# Fitting a minibinder to a DUF4426 protein

The starting design is a 91-residue minibinder that lays five strands against a surface also made largely of strands. Its target is a DUF4426 domain-containing protein from Rhizobiaceae.

Target sequence: MRAVTTGLAILLLAASSPVHAAERLYCAAADEVLRLSIESDISASDKGKLVNFRGVVGIKDEKVPPAFRHLRFDTPVLAQQSMNDQELRLQLSSHLQDKQLVGSFELTIFVTSTRKNERFQGNYDIRISTSPDNKTPRDIVLSHGASVVCDLH

Starting binder sequence: MSLKEKAKKQSKEVLKLLGFDDVTLLEPFYFEFDEEDDTLIYYYFDVKDYDDYNITISLFRFESAPEVVFLVVLTDKETGEQELKIVRIPK

Folding the sequences together gives this model.
């Protein structure tokens, strides 16, 4: 009579799926003043750093010169970023120029966790200033804030 | 089929996938950014008169990217509450 040893020989090949960090950030806003769309990768190695950051804003306000109503921006425009489990802050800043017309573009996004599916909600603030040339003081032609939603994917 | 008509067709397909049938897309905002070695085409459609929501769909189409990214913003007409839905479709 021999004792039967029940060995638990279970296949230990676990799925090696990454389970820690979102790989991408998306933000969007849609209101009577503008349409905003943002996409970015999130670095796995440089915790929370946005890479390949890119976006577009289409502005409906006719006080903004036509040349500045459709703006594409990317990583160099991202002046500051801060991201953790509870909040995301982005500050975008860029010089604008079309021939003699000059200006500046400032966009701030502040969103907080909604506790739903990695969703963040809050507000953007946009400011656009322009001058007819480099010699005239700039004038603010758009200063607006409204809702924005972001999602970690 | 023109790029605009393809974008409109794909946008309707994405909206249908998300449960929004029989939508009418208004004339888009669209523009092209020609970068040194990567062109971005961007379309932005508002949906005409949809029940409880203001619906907007936009798409990013980078020449260098393998997928088109659709961003759908739903805004509840009464509360102003917003949702973002993302759909990625191979080029």
């Amino acid at each position: 009579m021999r004792a039967v040893t029940t060995g638990l020989a279970i296949l230990l090949l676990a799925a090696s799926s990454p389970v820690h960090a979102a790989e991408r950030l998306y933000c969007a806003a849609a209101d009577e003043v503008l349409r905003l769309s943002i996409e970015s990768d999130i670095s796995a190695s440089d915790k929370g750093k946005l890479v390949n950051f890119r976006g577009v804003v289409g502005i409906k306000d006719e006080k903004v010169p036509p040349a500045f109503r459709h703006l594409r921006f990317d990583t160099p425009v991202l002046a500051q970023q801060s991201m953790n489990d509870q909040e995301l802050r982005l500050q975008l800043s860029s010089h604008l120029q079309d021939k003699q017309l000059v200006g500046s573009f400032e966009l701030t996004i502040f969103v907080t966790s909604t506790r739903k599916n990695e969703r963040f909600q809050g507000n953007y603030d946009i400011r656009i200033s322009t001058s007819p040339d480099n010699k005239t003081p700039r004038d603010i032609v758009l200063s607006h804030g409204a809702s924005v939603v972001c999602d970690l994917h | 089929m023109s790029l605009k008509e393809k974008a409109k067709k794909q946008s309707k397909e994405v909206l249908k996938l998300l449960g929004f049938d029989d939508v009418t897309l208004l004339e888009p905002f669209y523009f092209e950014f020609d970068e040194e070695d990567d062109t971005l085409i961007y379309y932005y459609f508002d949906v005409k008169d949809y029940d409880d929501y203001n619906i907007t769909i936009s798409l990013f189409r980078f020449e260098s990217a393998p997928e088109v990214v659709f961003l759908v913003v739903l805004t509840d007409k009464e509360t102003g509450e917003q949702e973002l839905k993302i759909v990625r479709i191979p080029k």

Binder F29, F31 and F33, on the first strand, cover target V56, K60 and H70 to R72. The second and third strands cross target R35, S37 and R54, while the fourth and fifth meet the region around target Y26, A28 and V149.

All structures and binding effects here are computed, not observed in experiments. Each step makes substitutions in the template, meaning the best design so far, and is judged against it.

## Step 1: A65I

Is A65I good or bad for binding? Neither, the prediction says. Binder A65 sits in a loop and only grazes target R54. The longer isoleucine rests against that arginine, and binder F29 picks up target R35, but the added contact brings no clear benefit. The starting design remains the template.

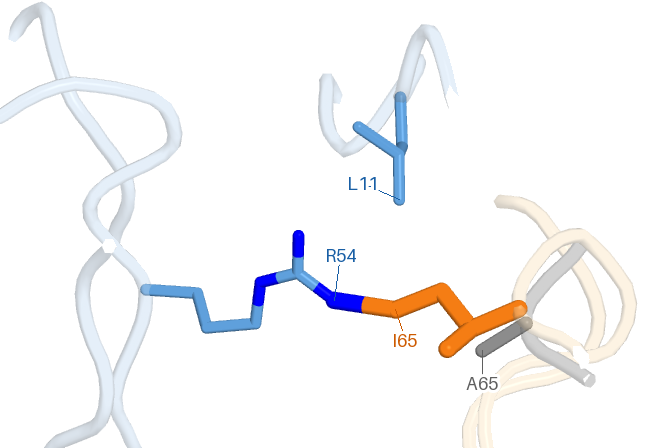
A65I near target L11 and R54, with the old binder overlaid on the new pose, the old side chain gray, the new one orange and target residues blue. Here and below, any dashes link polar atoms that lie close in one sampled model; a bond that most other predictions lack is treated as absent in the text.

## Step 2: V73L

Is binding diminished in the V73L variant? No, it is predicted to be enhanced. On the binder's fourth strand, valine touches target A28 and A30. Leucine keeps both and also reaches target A29 and V149. Alanines leave room above a strand, and the longer nonpolar side chain probably fills it better. Nearby, binder Q82 gains a hydrogen bond to target Q121 and contact with V149, which may contribute. V73L enters the template.

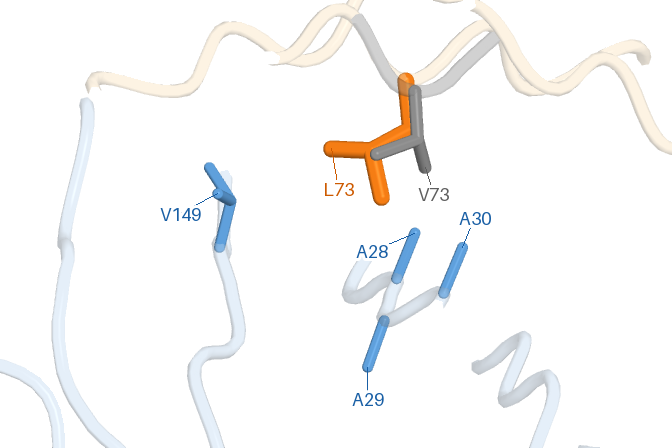
V73L with target A28, A29, A30 and V149.

## Step 3: F62R+Q82E

Before F62R+Q82E goes on an order sheet, does it hurt binding? No, the pair is essentially neutral in the model. On the third strand, binder F62 touches target R54 and R72; arginine keeps only R54 and brings two positive charges together. On the fifth, binder E82 retains glutamine's contacts and adds a hydrogen bond to target S147. The effects may cancel, or both may be small. Neither substitution is kept at this step.

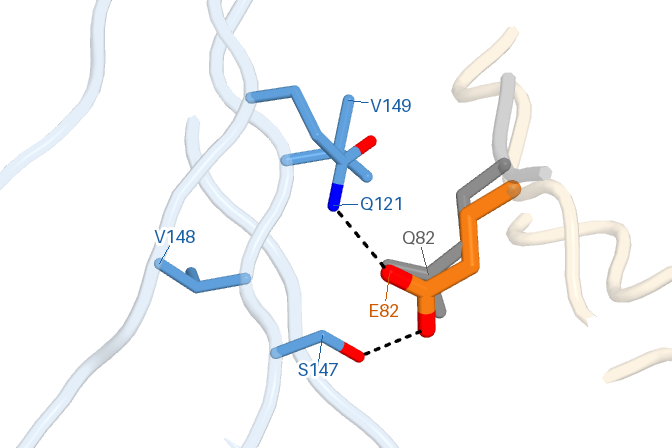
Q82E with target Q121, S147, V148 and V149.

## Step 4: F33W

Does F33W bind better or worse than the template? Predicted binding is about the same. Binder F33 lies against target V56, H70, L71 and R72, whereas the bulkier tryptophan finds no stable partner. The contacts do not explain why this loss costs so little. The template keeps F33.

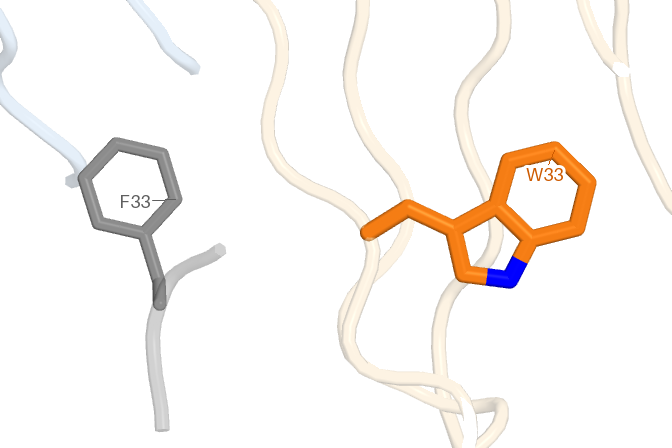
F33W, with the old binder overlaid on the new pose.

## Step 5: Y44I

Is Y44I good or bad for binding? Good, according to the prediction. Both side chains lie against target R35 from the binder's second strand, so the differences appear elsewhere. Binder F29 gains target I59 and binder F31 gains target V57, although hydrogen bonds to target S37 and R72 disappear. Isoleucine is compact and well suited to strands, and it may let the neighboring phenylalanines settle more closely. Y44I joins V73L in the template.

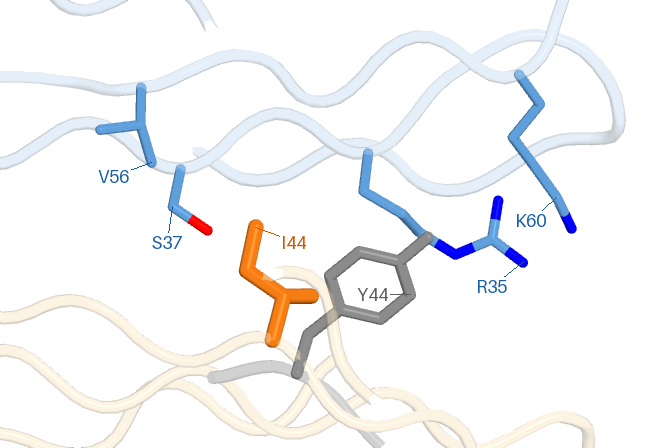
Y44I with target R35, S37, V56 and K60.

## Step 6: F31Y

Does F31Y diminish binding? Yes, computed binding is diminished. Binder F31 nestles against target V56, V57, G58 and H70, but tyrosine merely brushes H70. Its neighbor F29 also loses contact with that histidine. The only chemical addition is a hydroxyl, which suggests that this site lacks the room or the polar partner for one. F31 stays.

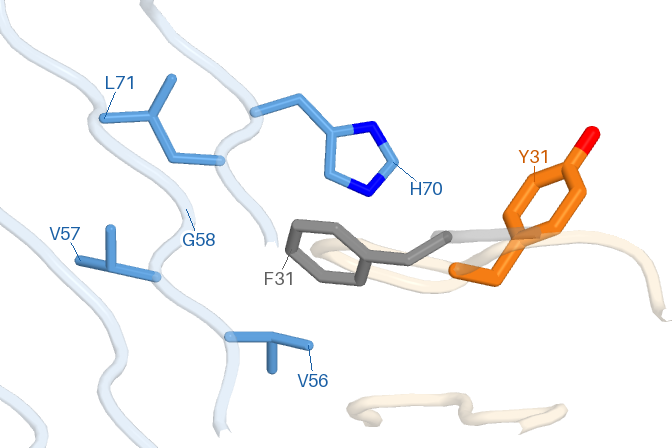
F31Y with target V56, V57, G58, H70 and L71.

## Step 7: Q82N

Would ordering Q82N mean giving up some binding? No, it is expected to be essentially neutral. Binder Q82 hydrogen-bonds to target Q121 and touches V149. The shorter asparagine keeps both partners, now bonding to Q121 through its backbone, so side-chain length seems to matter little here. The template is unchanged.

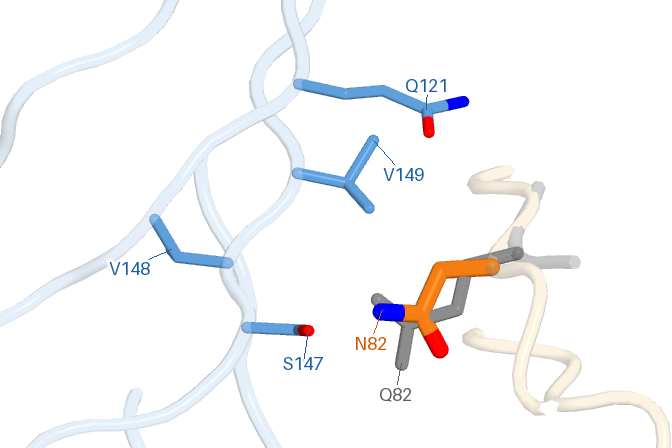
Q82N with target Q121, S147, V148 and V149.

## Step 8: L71V

Is L71V a better or worse binder than the template? Neither; the two are modelled as about equal. From the fourth strand, valine still reaches target Y26 as leucine does, and binder L84 adds contacts with target C150 and D151. A smaller nonpolar residue appears sufficient but offers no advantage, so binder L71 stays.

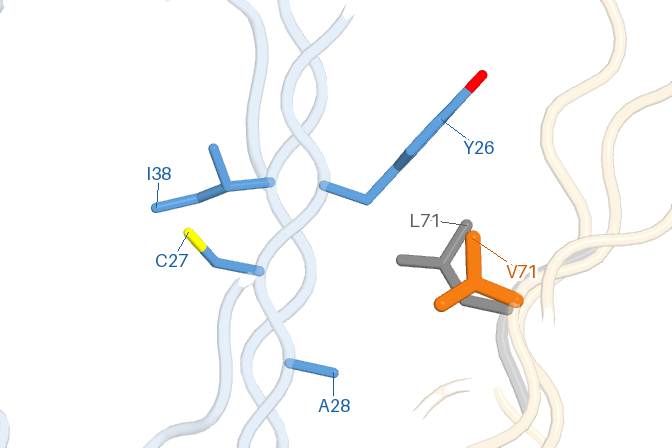
Binder L71V with target Y26, C27, A28 and I38.

## Step 9: F31L

Is F31L good or bad for binding? Bad, in the prediction. Leucine gives up the phenylalanine's contacts with target V56, V57 and G58 and scarcely reaches H70. Binder F29 loses target I59, and a restored hydrogen bond from binder Y42 to target S37 does not compensate. Being nonpolar is apparently not enough at position 31; the ring's size and flat shape probably matter too. F31 is retained.

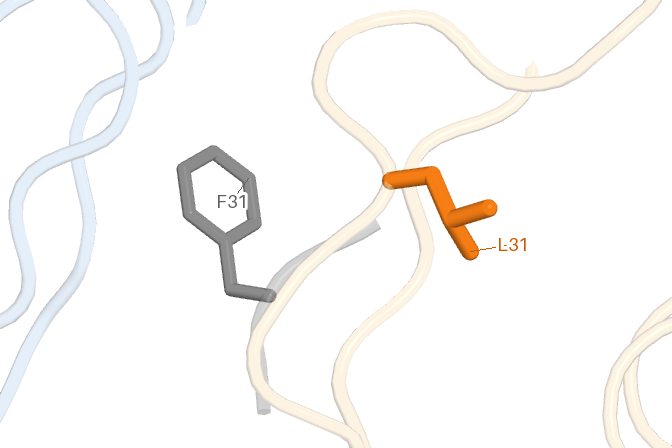
F31L, with the old binder overlaid on the new pose.

## Step 10: Y42R

Is binding diminished by Y42R? No, predicted binding is undiminished. Binder Y42, on the second strand, rests on target V56. Arginine preserves that contact and adds a hydrogen bond to target S37 and a salt bridge to E39. The cost of drawing charged groups out of water may offset these gains. The substitution is not carried forward.

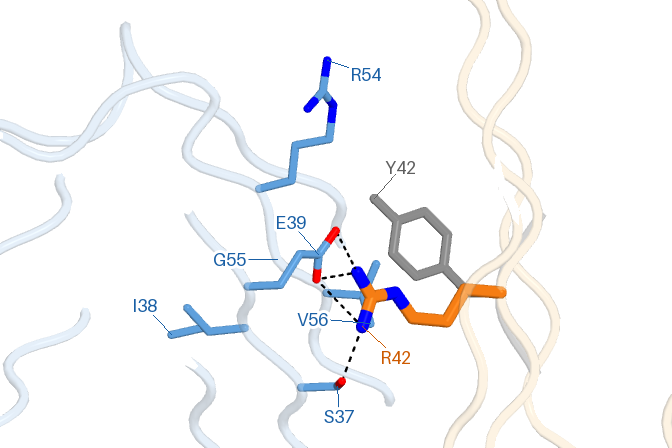
Y42R with target S37, E39, R54 and V56.

## Step 11: F29Y+D46E

Before F29Y+D46E is ordered, does it hurt binding? Yes, modelled binding suffers. At binder position 29, tyrosine keeps target R35, G58 and H70 but loses I59 and K60. At position 46, the longer glutamate keeps the salt bridge to target R35 and adds one to K60. The lost ring contacts may outweigh the new charge pair, though neither substitution is tested alone. Both are dropped.

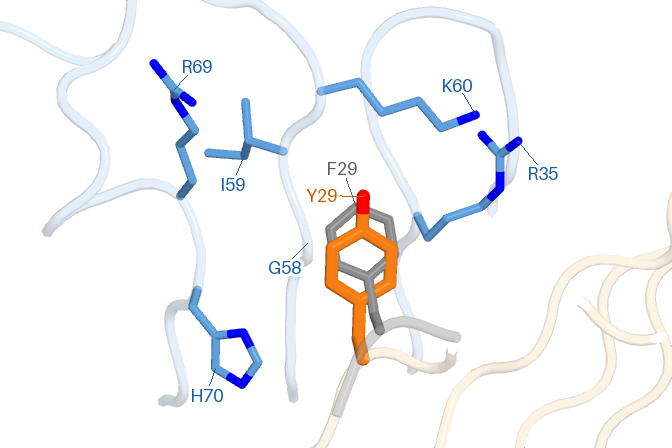
F29Y with target R35, G58, I59, K60 and H70.

## Step 12: Y42D

Does Y42D bind better or worse than the template? Neither, as computed. Aspartate touches target V56, as tyrosine does. With aromatic, positive and negative side chains faring alike, binder position 42 seems to depend on neither a ring nor a particular charge. The template stands.

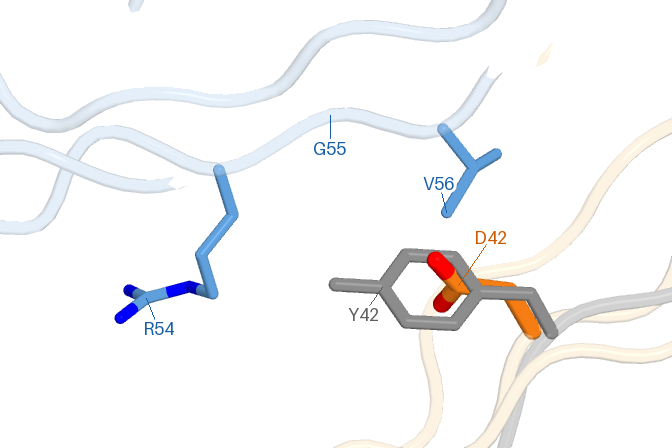
Y42D with target R54, G55 and V56.

## Step 13: S58M+E83D

Is S58M+E83D good or bad for binding? It is predicted to be neither. On the third strand, methionine trades serine's hydrogen bond to target S37 for packing against A28, L36 and S37. On the fifth, aspartate forms a salt bridge with target R119, which glutamate hardly reaches. Binder L84 gains a backbone hydrogen bond to that arginine but loses target Y26. These exchanges may balance, and neither substitution is kept.

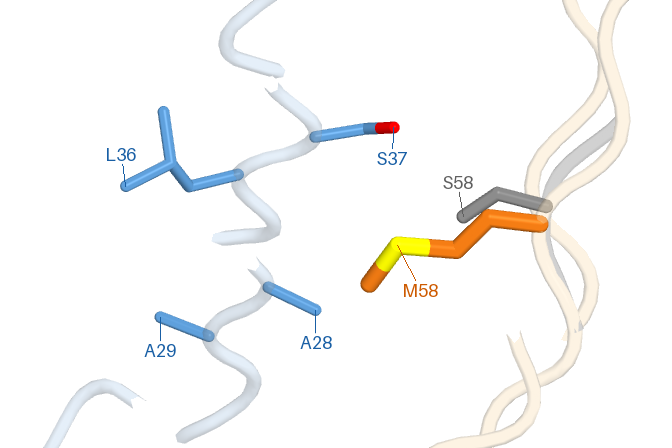
S58M with target A28, A29, L36 and S37.

## Step 14: F62E

Is binding diminished in the F62E variant? No, it holds steady in the model. Binder F62 leans on target R54, and glutamate replaces that contact with a salt bridge while binder F60 comes against the same arginine. Matching the charge brings no evident gain, perhaps because water competes for both partners. The template does not change.

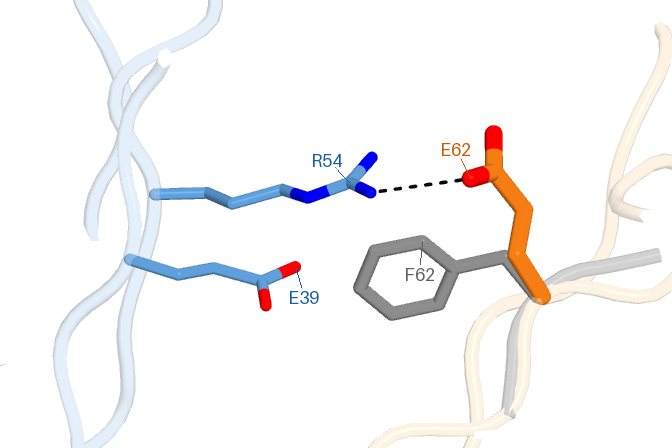
F62E with target E39 and R54.

## Step 15: I86L

Would putting I86L on the order sheet cost any binding? No, its computed effect is essentially neutral. On the fifth strand, both isomers touch target Y26 and H153, which probably explains the tolerance. Binder R88 loses its hydrogen bond to target Y26 without a clear overall penalty. I86 stays.

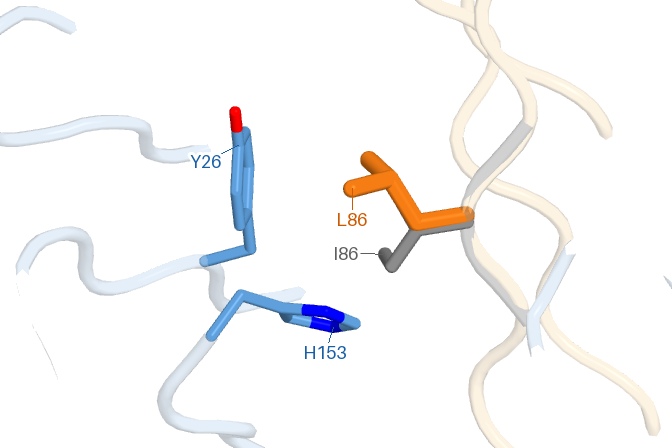
I86L near target Y26 and H153, with the old binder overlaid on the new pose.

## Step 16: F31P+D46N

Does F31P+D46N bind better or worse than the template? Far worse; predicted binding drops sharply. Binder P31 loses target V56, V57 and G58 and only skims H70. Proline also lacks a backbone NH and may distort the first strand, where binder F29 loses target H70 and binder F33 loses target R72. Meanwhile, D46N reduces the salt bridge with target R35 to a hydrogen bond. The other position 31 variants make proline a likely contributor, but its share cannot be separated. Both substitutions are discarded.

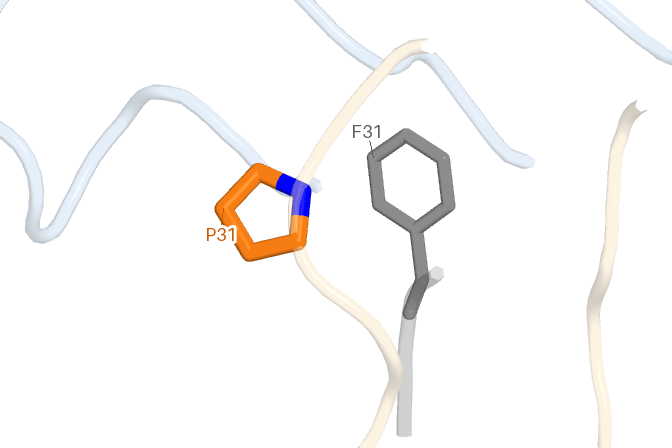
F31P, with the old binder overlaid on the new pose.

## Step 17: L40I

Is L40I good or bad for binding? Neither, by the prediction. On the second strand, binder L40 has only glancing contact with target R54, while isoleucine sits against it. As in step 1, more packing on this arginine makes little difference. L40 stays.

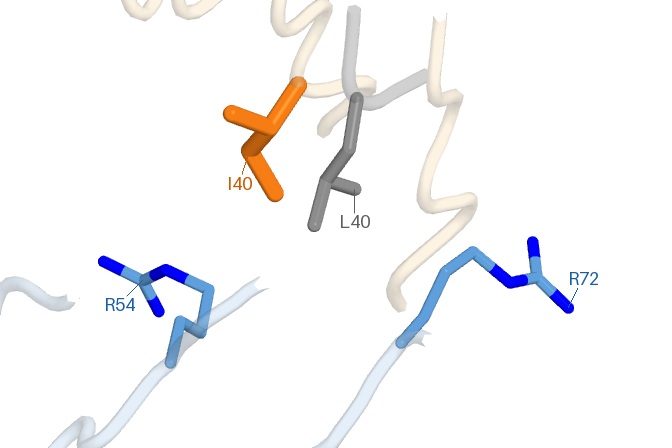
L40I with target R54 and R72.

## Step 18: Y42V+F62R

Is binding diminished by Y42V+F62R? No, it is predicted to be enhanced. Binder V42 keeps tyrosine's contact with target V56 using a smaller, strand-favoring side chain. Binder R62 gives up phenylalanine's packing on target R54 and places a like charge beside it, which would ordinarily be unfavorable. Elsewhere, binder F33 gains target R54, and binder L84 exchanges target Y26 for C150.

These contacts do not clearly explain the gain. F62R belongs to a neutral pair in step 3, but Y42V is never tested alone, so the credit goes to the combination. Both enter the template.

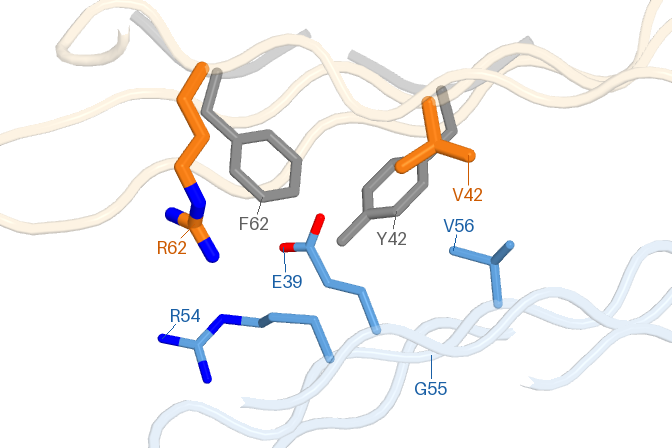
Y42V+F62R with target E39, R54, G55 and V56.

## The best design and what the target wants

The best design carries Y42V+Y44I+F62R+V73L. It is predicted to bind far better than the start, with a confidently modelled interface.

Final binder sequence: MSLKEKAKKQSKEVLKLLGFDDVTLLEPFYFEFDEEDDTLIVYIFDVKDYDDYNITISLFRRESAPEVVFLVLLTDKETGEQELKIVRIPK

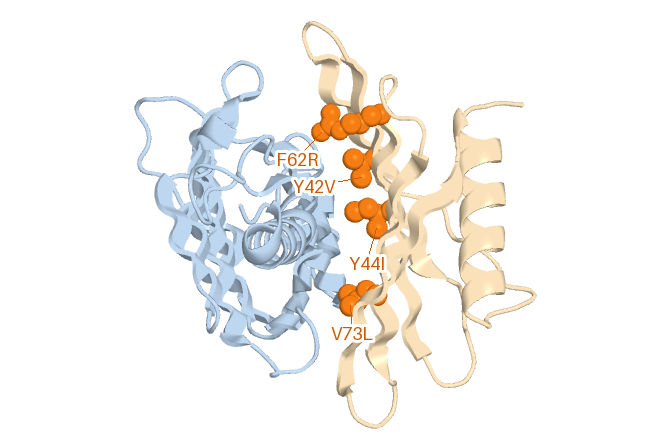
The whole final complex, with the target pale blue, the binder pale orange and side chains that differ from the start as orange spheres.

Above all, the predictions favor phenylalanine at binder position 31, against target V56, V57 and H70. Tyrosine and leucine both fare worse there, and the pair containing proline fares far worse. Binder F29, over target G58 to K60, and binder D46, paired with target R35, are also worth preserving, though the evidence comes only from double substitutions.

The predictions also favor aliphatic side chains sized to their sites: leucine at binder position 73 over target A28 to A30, isoleucine at 44 beside target R35, and valine at 42 on target V56 when accompanied by arginine at 62. Around target Y26, binder positions 71 and 86 accept the similar nonpolar residues tried.

Extra salt bridges and hydrogen bonds at binder positions 42, 62, 82 and 83 bring no clear predicted gain. The modelled preference is for a close nonpolar fit, so avoid disturbing F31 or giving up first-strand packing for another charge pair.